Side-chain substitutions in a minibinder against a Bacteroides discoidin domain-containing protein

A loop tryptophan, preceded by a tyrosine and a proline, was the most distinctive residue of the site on the target, a discoidin domain-containing protein from Bacteroides thetaiotaomicron. All structures were computed, and every outcome was a prediction from a modeled interface rather than a measurement.

Target sequence: MSELTFNDPENEINNIVPHHAQLFPDLNKDDRQFIQVDEILSSSERNKDFMAKNVLDGSYATRWEATDGEEDSYLSAIFKDSAYIDTMEVRFEYPWKRYFIKVETADDEKNWVAVADYTAEGIEGSPVHIPISKVCKSVKISFLNKPGAAKPSVWELLFY

Starting binder, 94 residues: QEIYKEIFDFLKERFGEYAPDYFAPFQYNVAMLFYLRNGVMFDEDNEEDEKRFEEIQEEELNKLKGMSPEEVAKYLAKAKLESKKFLKEVEAAQ

Modelled complex:
Amino acid sequence: MSELTFNDPENEINNIVPHHAQLFPDLNKDDRQFIQVDEILSSSERNKDFMAKNVLDGSYATRWEATDGEEDSYLSAIFKDSAYIDTMEVRFEYPWKRYFIKVETADDEKNWVAVADYTAEGIEGSPVHIPISKVCKSVKISFLNKPGAAKPSVWELLFY
Amino acid sequence: QEIYKEIFDFLKERFGEYAPDYFAPFQYNVAMLFYLRNGVMFDEDNEEDEKRFEEIQEEELNKLKGMSPEEVAKYLAKAKLESKKFLKEVEAAQ
């Protein structure tokens, strides 16, 4: 039996949410308050179509890509002021591919402290949600270039 | 990629902030269908593969456009389970 179109937002949400929670158990997004990124830097940009700033535009029309073959590609987000960052959300280009990443924070954009390290086992899925749980001025995600790694490529980078 | 934007916008209209979480199983499903049709995993550096992948994306998007939001959610939830398991098995066999 085909389900009818639901234009009653309260009832449609309630009907979807029960199935949604069973199928996507990590989806509790109602209370997120996003921290605005003031500046986004990268180790490289493949060309003008794949600039670092593309990860901030809220769109899957554009993405960042590093230059091919770069050893230690990264994106670095800098907040206007130091802020408490609960979570970094990364939306990689390909959900089924494995990315080998490290996430670091800094107060001065120089003295980086690791908060997550997936350089051995890698991480798969998109979006991924990485706990930061600290006050910082900047967050850097670095991509290890190793055999079997997906090319560094990101649709969106979000902080909340 | 114009098709990536079309898929994401379709999902955003129906699921709001959850669109990325539906985009992932959509893409897993397309990757599985690509393998089933062509006998090889999608290679993003191969122009022919990119065209075939995009064709599957368009076909699947058009299929979803004929569904209610609830039907889309059920389809993609099933696709998540089936395609993720399938692609993992293909990877392990190589």

That tryptophan, target W96, initially lay against binder Y28, A31, F42 and F53. Each candidate was built from the baseline, the best binder up to that point, and compared with it.

(1) F15L+D21K+K74E. Binder D21, in helix 2, lay against target L27 and P127 and formed a salt bridge with K29; binder F15 and K74 had no stable contacts. The combination was expected to help and became the baseline. The binder shifted, bringing its F23 onto target W155, while K21 only grazed target N28. The gain may have come from this repositioning, but no substitution was isolated.

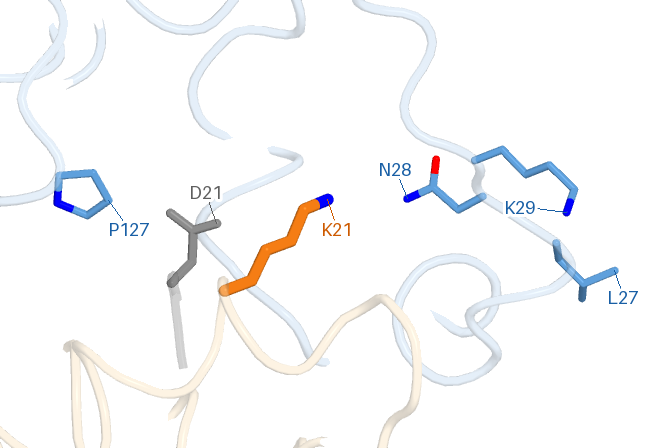
D21K with target L27, N28, K29 and P127, showing the old side chain in gray, the new one in orange and target residues in blue. In every panel, a dashed line is a polar contact in that particular model; the discussion ignores those that don't recur across predictions.

(2) Y4K+Y18N+F23M. Binder Y4, in helix 1, rested on target W155; in helix 2, Y18 met target F24, and F23 met target Y60 and W155. These substitutions were expected to hurt greatly. No reliable pose emerged, plausibly because so much aromatic packing was removed at once.

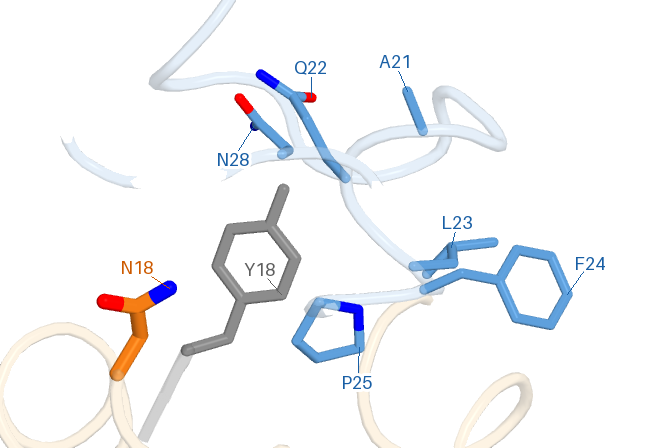
Y18N overlaid on the baseline pose, with target L23, F24, P25 and N28.

(3) A24M+F42M. Binder A24, in helix 2, sat on target P95, and loop residue F42 covered target Y94, W96 and K97. The pair was predicted to hurt severely. M24 reached target Y60 and S126 as well, but M42 retained only target Y94, and binder Y28 left target W96. The longer residue at 24 may have pushed the helix away from the tryptophan.

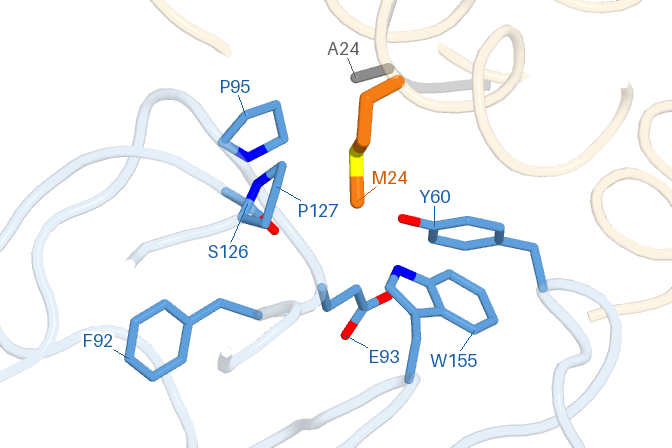
A24M with target Y60, P95, S126 and W155.

(4) F23I+A31E+E70D. Binder F23 contacted target Y60 and W155, A31 lay on target W96, and E70, in helix 4, brushed target L23. This set was expected to hurt substantially. The binder could not be placed reliably; losing a ring and setting a charge against tryptophan were both possible causes.

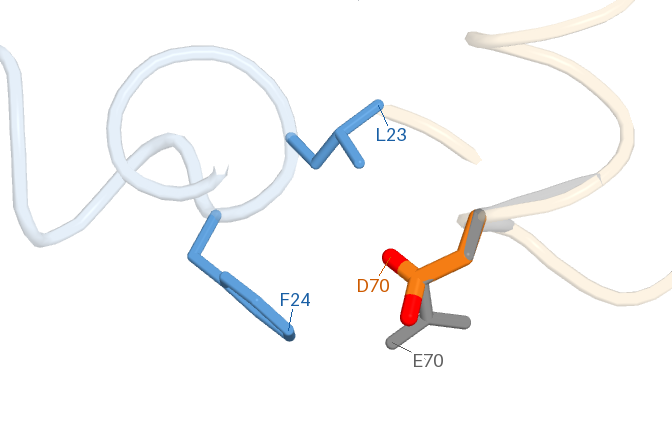
E70D overlaid on the baseline pose, with target L23 and F24.

(5) Y18S+E44Q+A77T. Binder Y18 touched target F24, loop residue E44 formed a salt bridge with target K97, and A77 had no regular partner. The prediction was that these would hurt greatly. S18 only skimmed target N28, and Q44 held target K97 through a hydrogen bond, suggesting costs in both packing and charge pairing.

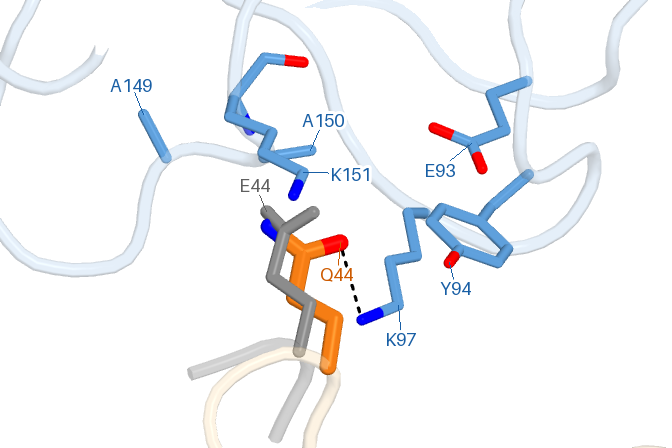
E44Q with target E93, Y94, K97 and K151.

(6) Y4A+F8V+Y18L. Binder Y4 met target W155, F8 in the same helix met target S59 and Y60, and Y18 met target F24. Replacing these rings was expected to hurt badly. A4 and V8 still reached target W155 and Y60, respectively, but L18 had no lasting contact. Smaller nonpolar groups apparently filled the interface less well.

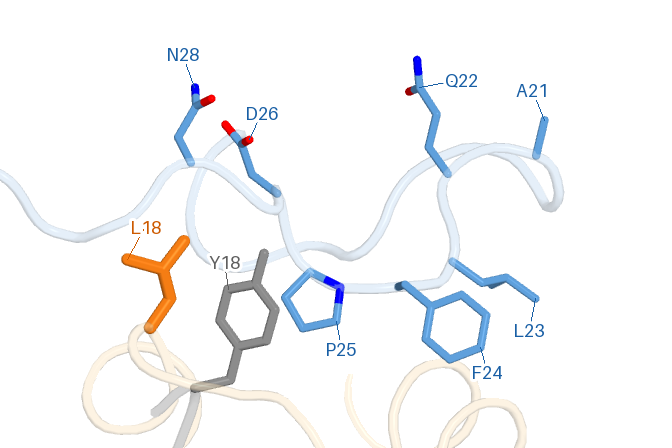
Y18L with target L23, F24, P25 and N28.

(7) L15I+D45I+A77V. Binder loop residue D45 paired with target K151, whereas L15 and A77 lacked consistent contacts. Together the substitutions were expected to hurt greatly. No dependable pose was found, leaving the lost salt bridge as only a possible explanation.

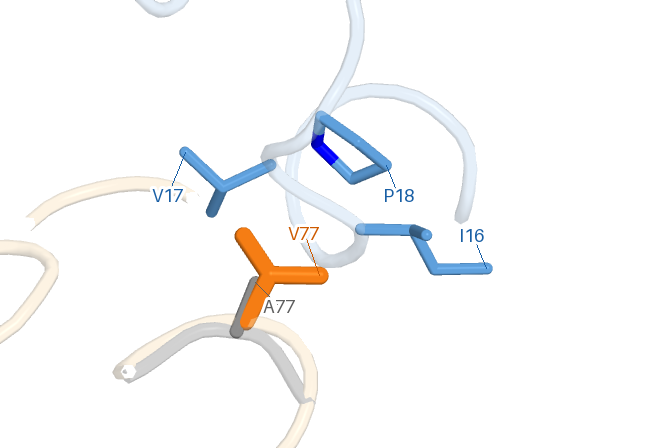
A77V overlaid on the baseline pose, with target I16, V17 and P18.

(8) Y18R+Q27F+K80A. In binder helix 2, Y18 touched target F24 and Q27 touched target P95; K80 had no stable partner. The combination was predicted to hurt severely. Its placement was uncertain, so contacts could not explain the result.

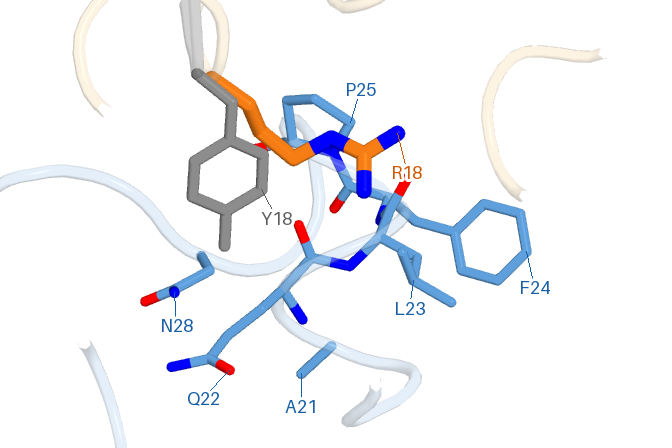
Y18R overlaid on the baseline pose, with target L23, F24 and P25.

(9) F8D+Q27R. Binder F8 lay across target S59 and Y60, and Q27 rested on target P95. This pair was expected to help and was carried forward. D8 still touched target Y60, while R27 lay along target Y94 and P95 and hydrogen-bonded to the E93 backbone. Binder K12 and K21 gained hydrogen bonds to the target backbone at G58 and N28. These polar links may have outweighed the lost ring.

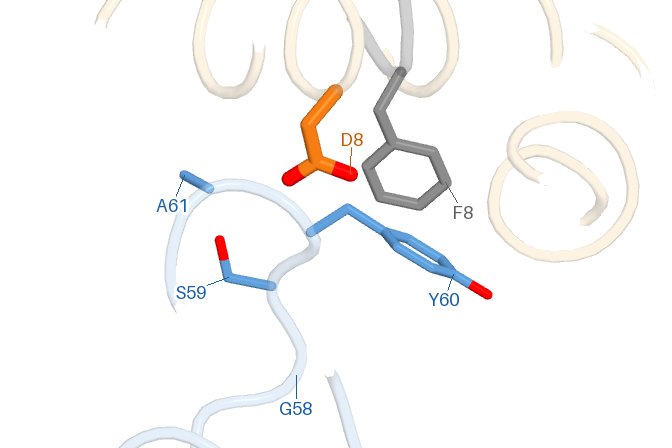
F8D with target G58, S59, Y60 and A61.

(10) D8M+Y18N+L81E. Binder D8 contacted target Y60, Y18 now only grazed target L27, N28 and K29, and L81, in helix 4, lay on target F24. The set was expected to hurt greatly. Modeling gave no trustworthy pose; a carboxylate facing the nonpolar target F24 was one plausible liability.

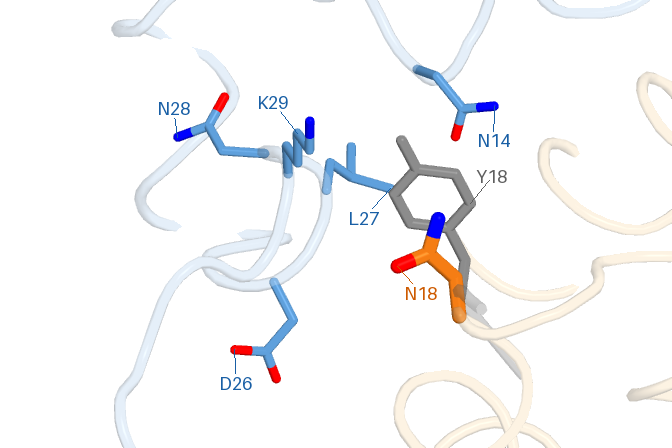
Y18N overlaid on the baseline pose, with target D26, L27, N28 and K29.

(11) E2L+V72I. Neither binder E2, in helix 1, nor V72, in helix 4, touched the target consistently. The expected effect was about neutral, and the baseline was retained. The new residues also stayed out of the interface, which probably explained the tolerance.

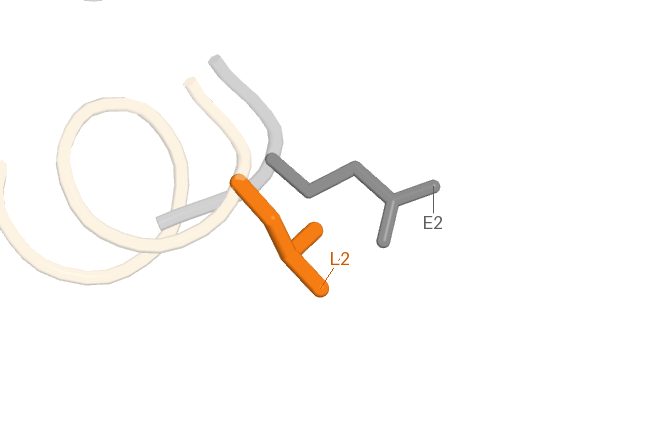
E2L, with no target residue near enough to draw.

(12) Y28I+A77K+L81I. Binder Y28, in helix 2, lay on target P95 and W96 and hydrogen-bonded to the P95 backbone; binder A77 and L81 both met target F24. These substitutions were expected to hurt. I28 kept only its packing against target P95, and neither K77 nor I81 engaged target F24. Isoleucine's lack of a ring and hydroxyl may have contributed, as may the loosened helix 4.

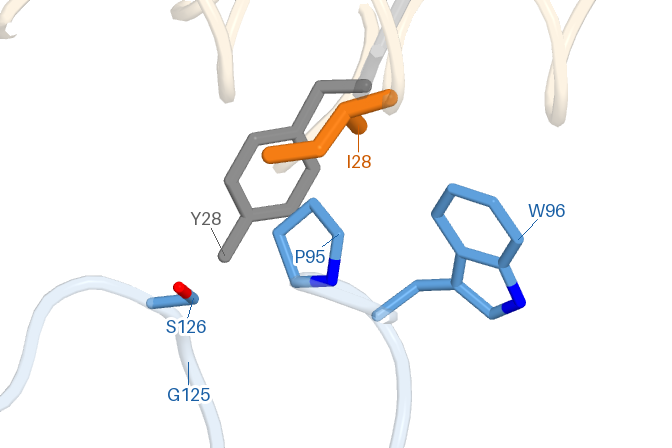
Y28I with target P95, W96, G125 and S126.

(13) L11F+E17P+K80E. Binder loop residue E17 brushed target K29, while L11 and K80 had no persistent contacts. Predicted to help, this set entered the baseline. Of the new residues, only P17 engaged the target, at L27. The pose shifted, and binder D8 gained a hydrogen bond to the target Y60 backbone. Proline may have supplied nonpolar surface while stiffening the approach to helix 2, although its effect was not isolated.

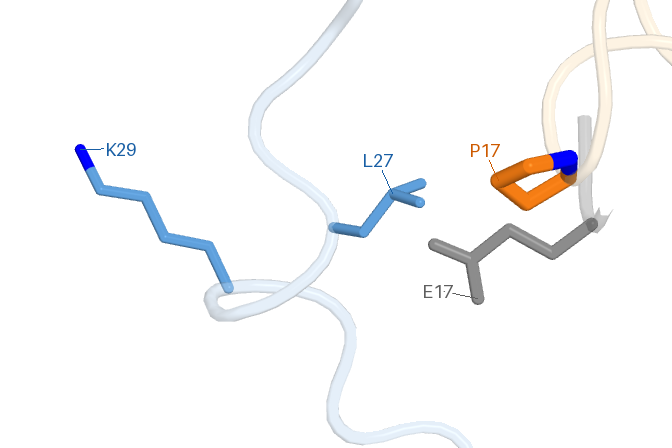
E17P with target L27 and K29.

(14) R27H+E74D. Binder R27 bonded to the target E93 backbone and lay on P95; E74, in helix 4, rested against target L23. Shortening both was expected to hurt. H27 only grazed target P95 and W96, D74 lost contact, and binder D8 lost its hydrogen bond to target S59. The replacements probably lacked the necessary reach.

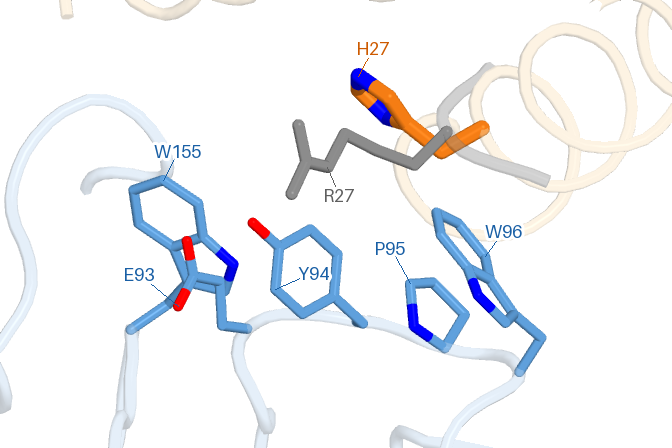
R27H with target E93, Y94, P95 and W96.

(15) Y18N+P20A+K21D. Binder Y18 lay against target F24, P25 and L27, the P20 backbone bonded to target R91, and K21 touched target L23 and P25. The prediction was that this would hurt. N18 bonded to the target L27 backbone but lost the ring's packing, A20 made only glancing contacts, and D21 approached target E89. Reduced packing and repulsion between the acids were likely costs.

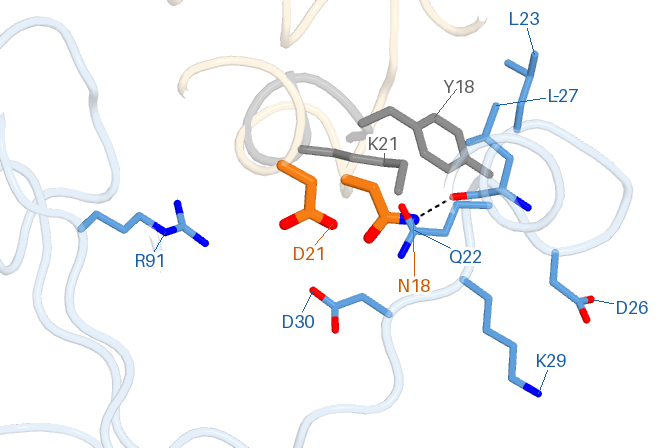
Y18N+K21D with target L23, L27, K29 and R91.

(16) F42Q+D45W+E70S. Binder F42 rested on target Y94, D45 paired with target K151, and E70 lay against target F24. These substitutions were expected to hurt greatly. Q42 moved to target K97, W45 met target Y94, and both S70 and binder Y18 were off target F24. The new contacts apparently could not replace the salt bridge and lost packing.

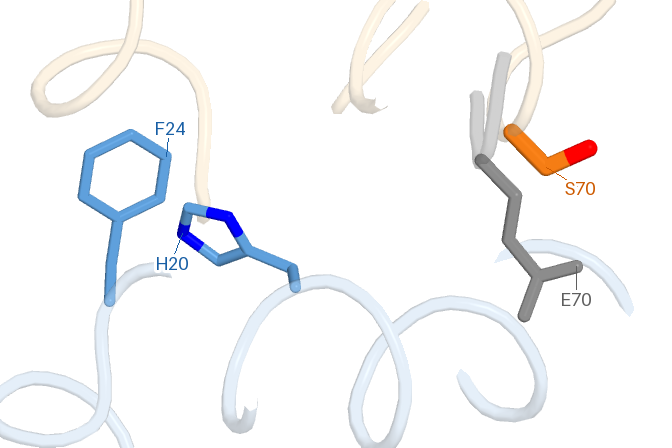
E70S with target H20 and F24.

The best design was candidate 13, carrying F8D+L11F+F15L+E17P+D21K+Q27R+K74E+K80E. It was predicted to bind far better than the starting binder.

Final sequence: QEIYKEIDDFFKERLGPYAPKYFAPFRYNVAMLFYLRNGVMFDEDNEEDEKRFEEIQEEELNKLKGMSPEEVAEYLAKAELESKKFLKEVEAAQ

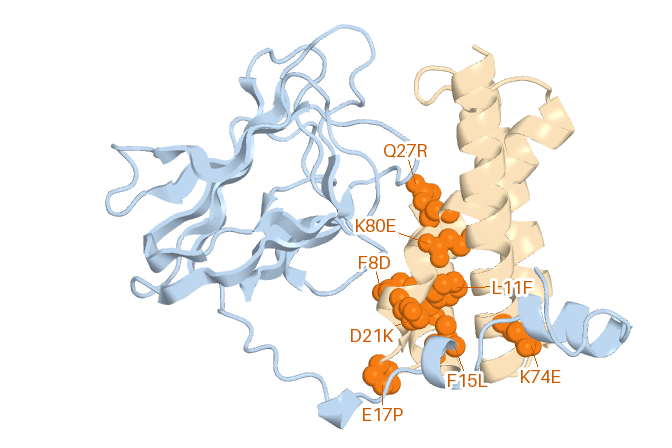
The whole final complex, with the target in pale blue, the binder in pale orange and side chains differing from the start as orange spheres.

The predictions favored aromatic packing supported by hydrogen bonds to the target backbone, although grouped substitutions left each positional preference an inference. Along target E93 to W96, they favored binder aromatics at 28 and 42, small residues at 24 and 31, and a long hydrogen-bond donor, arginine, at 27. Acids at binder 44 and 45 complemented target K97 and K151. Target Y60 and W155 suited the rings of binder Y4 and F23, with D8 and K12 adding hydrogen bonds nearby. Target L23 to L27 suited binder P17, Y18 and the long side chains of K21, E70 and E74.

The predictions disfavored combinations that removed the rings at binder 4, 18, 23, 28 or 42, neutralized the acids at 44 or 45, enlarged A24, A31 or A77, shortened R27, E70 or E74, or placed an acid at 21 or 81.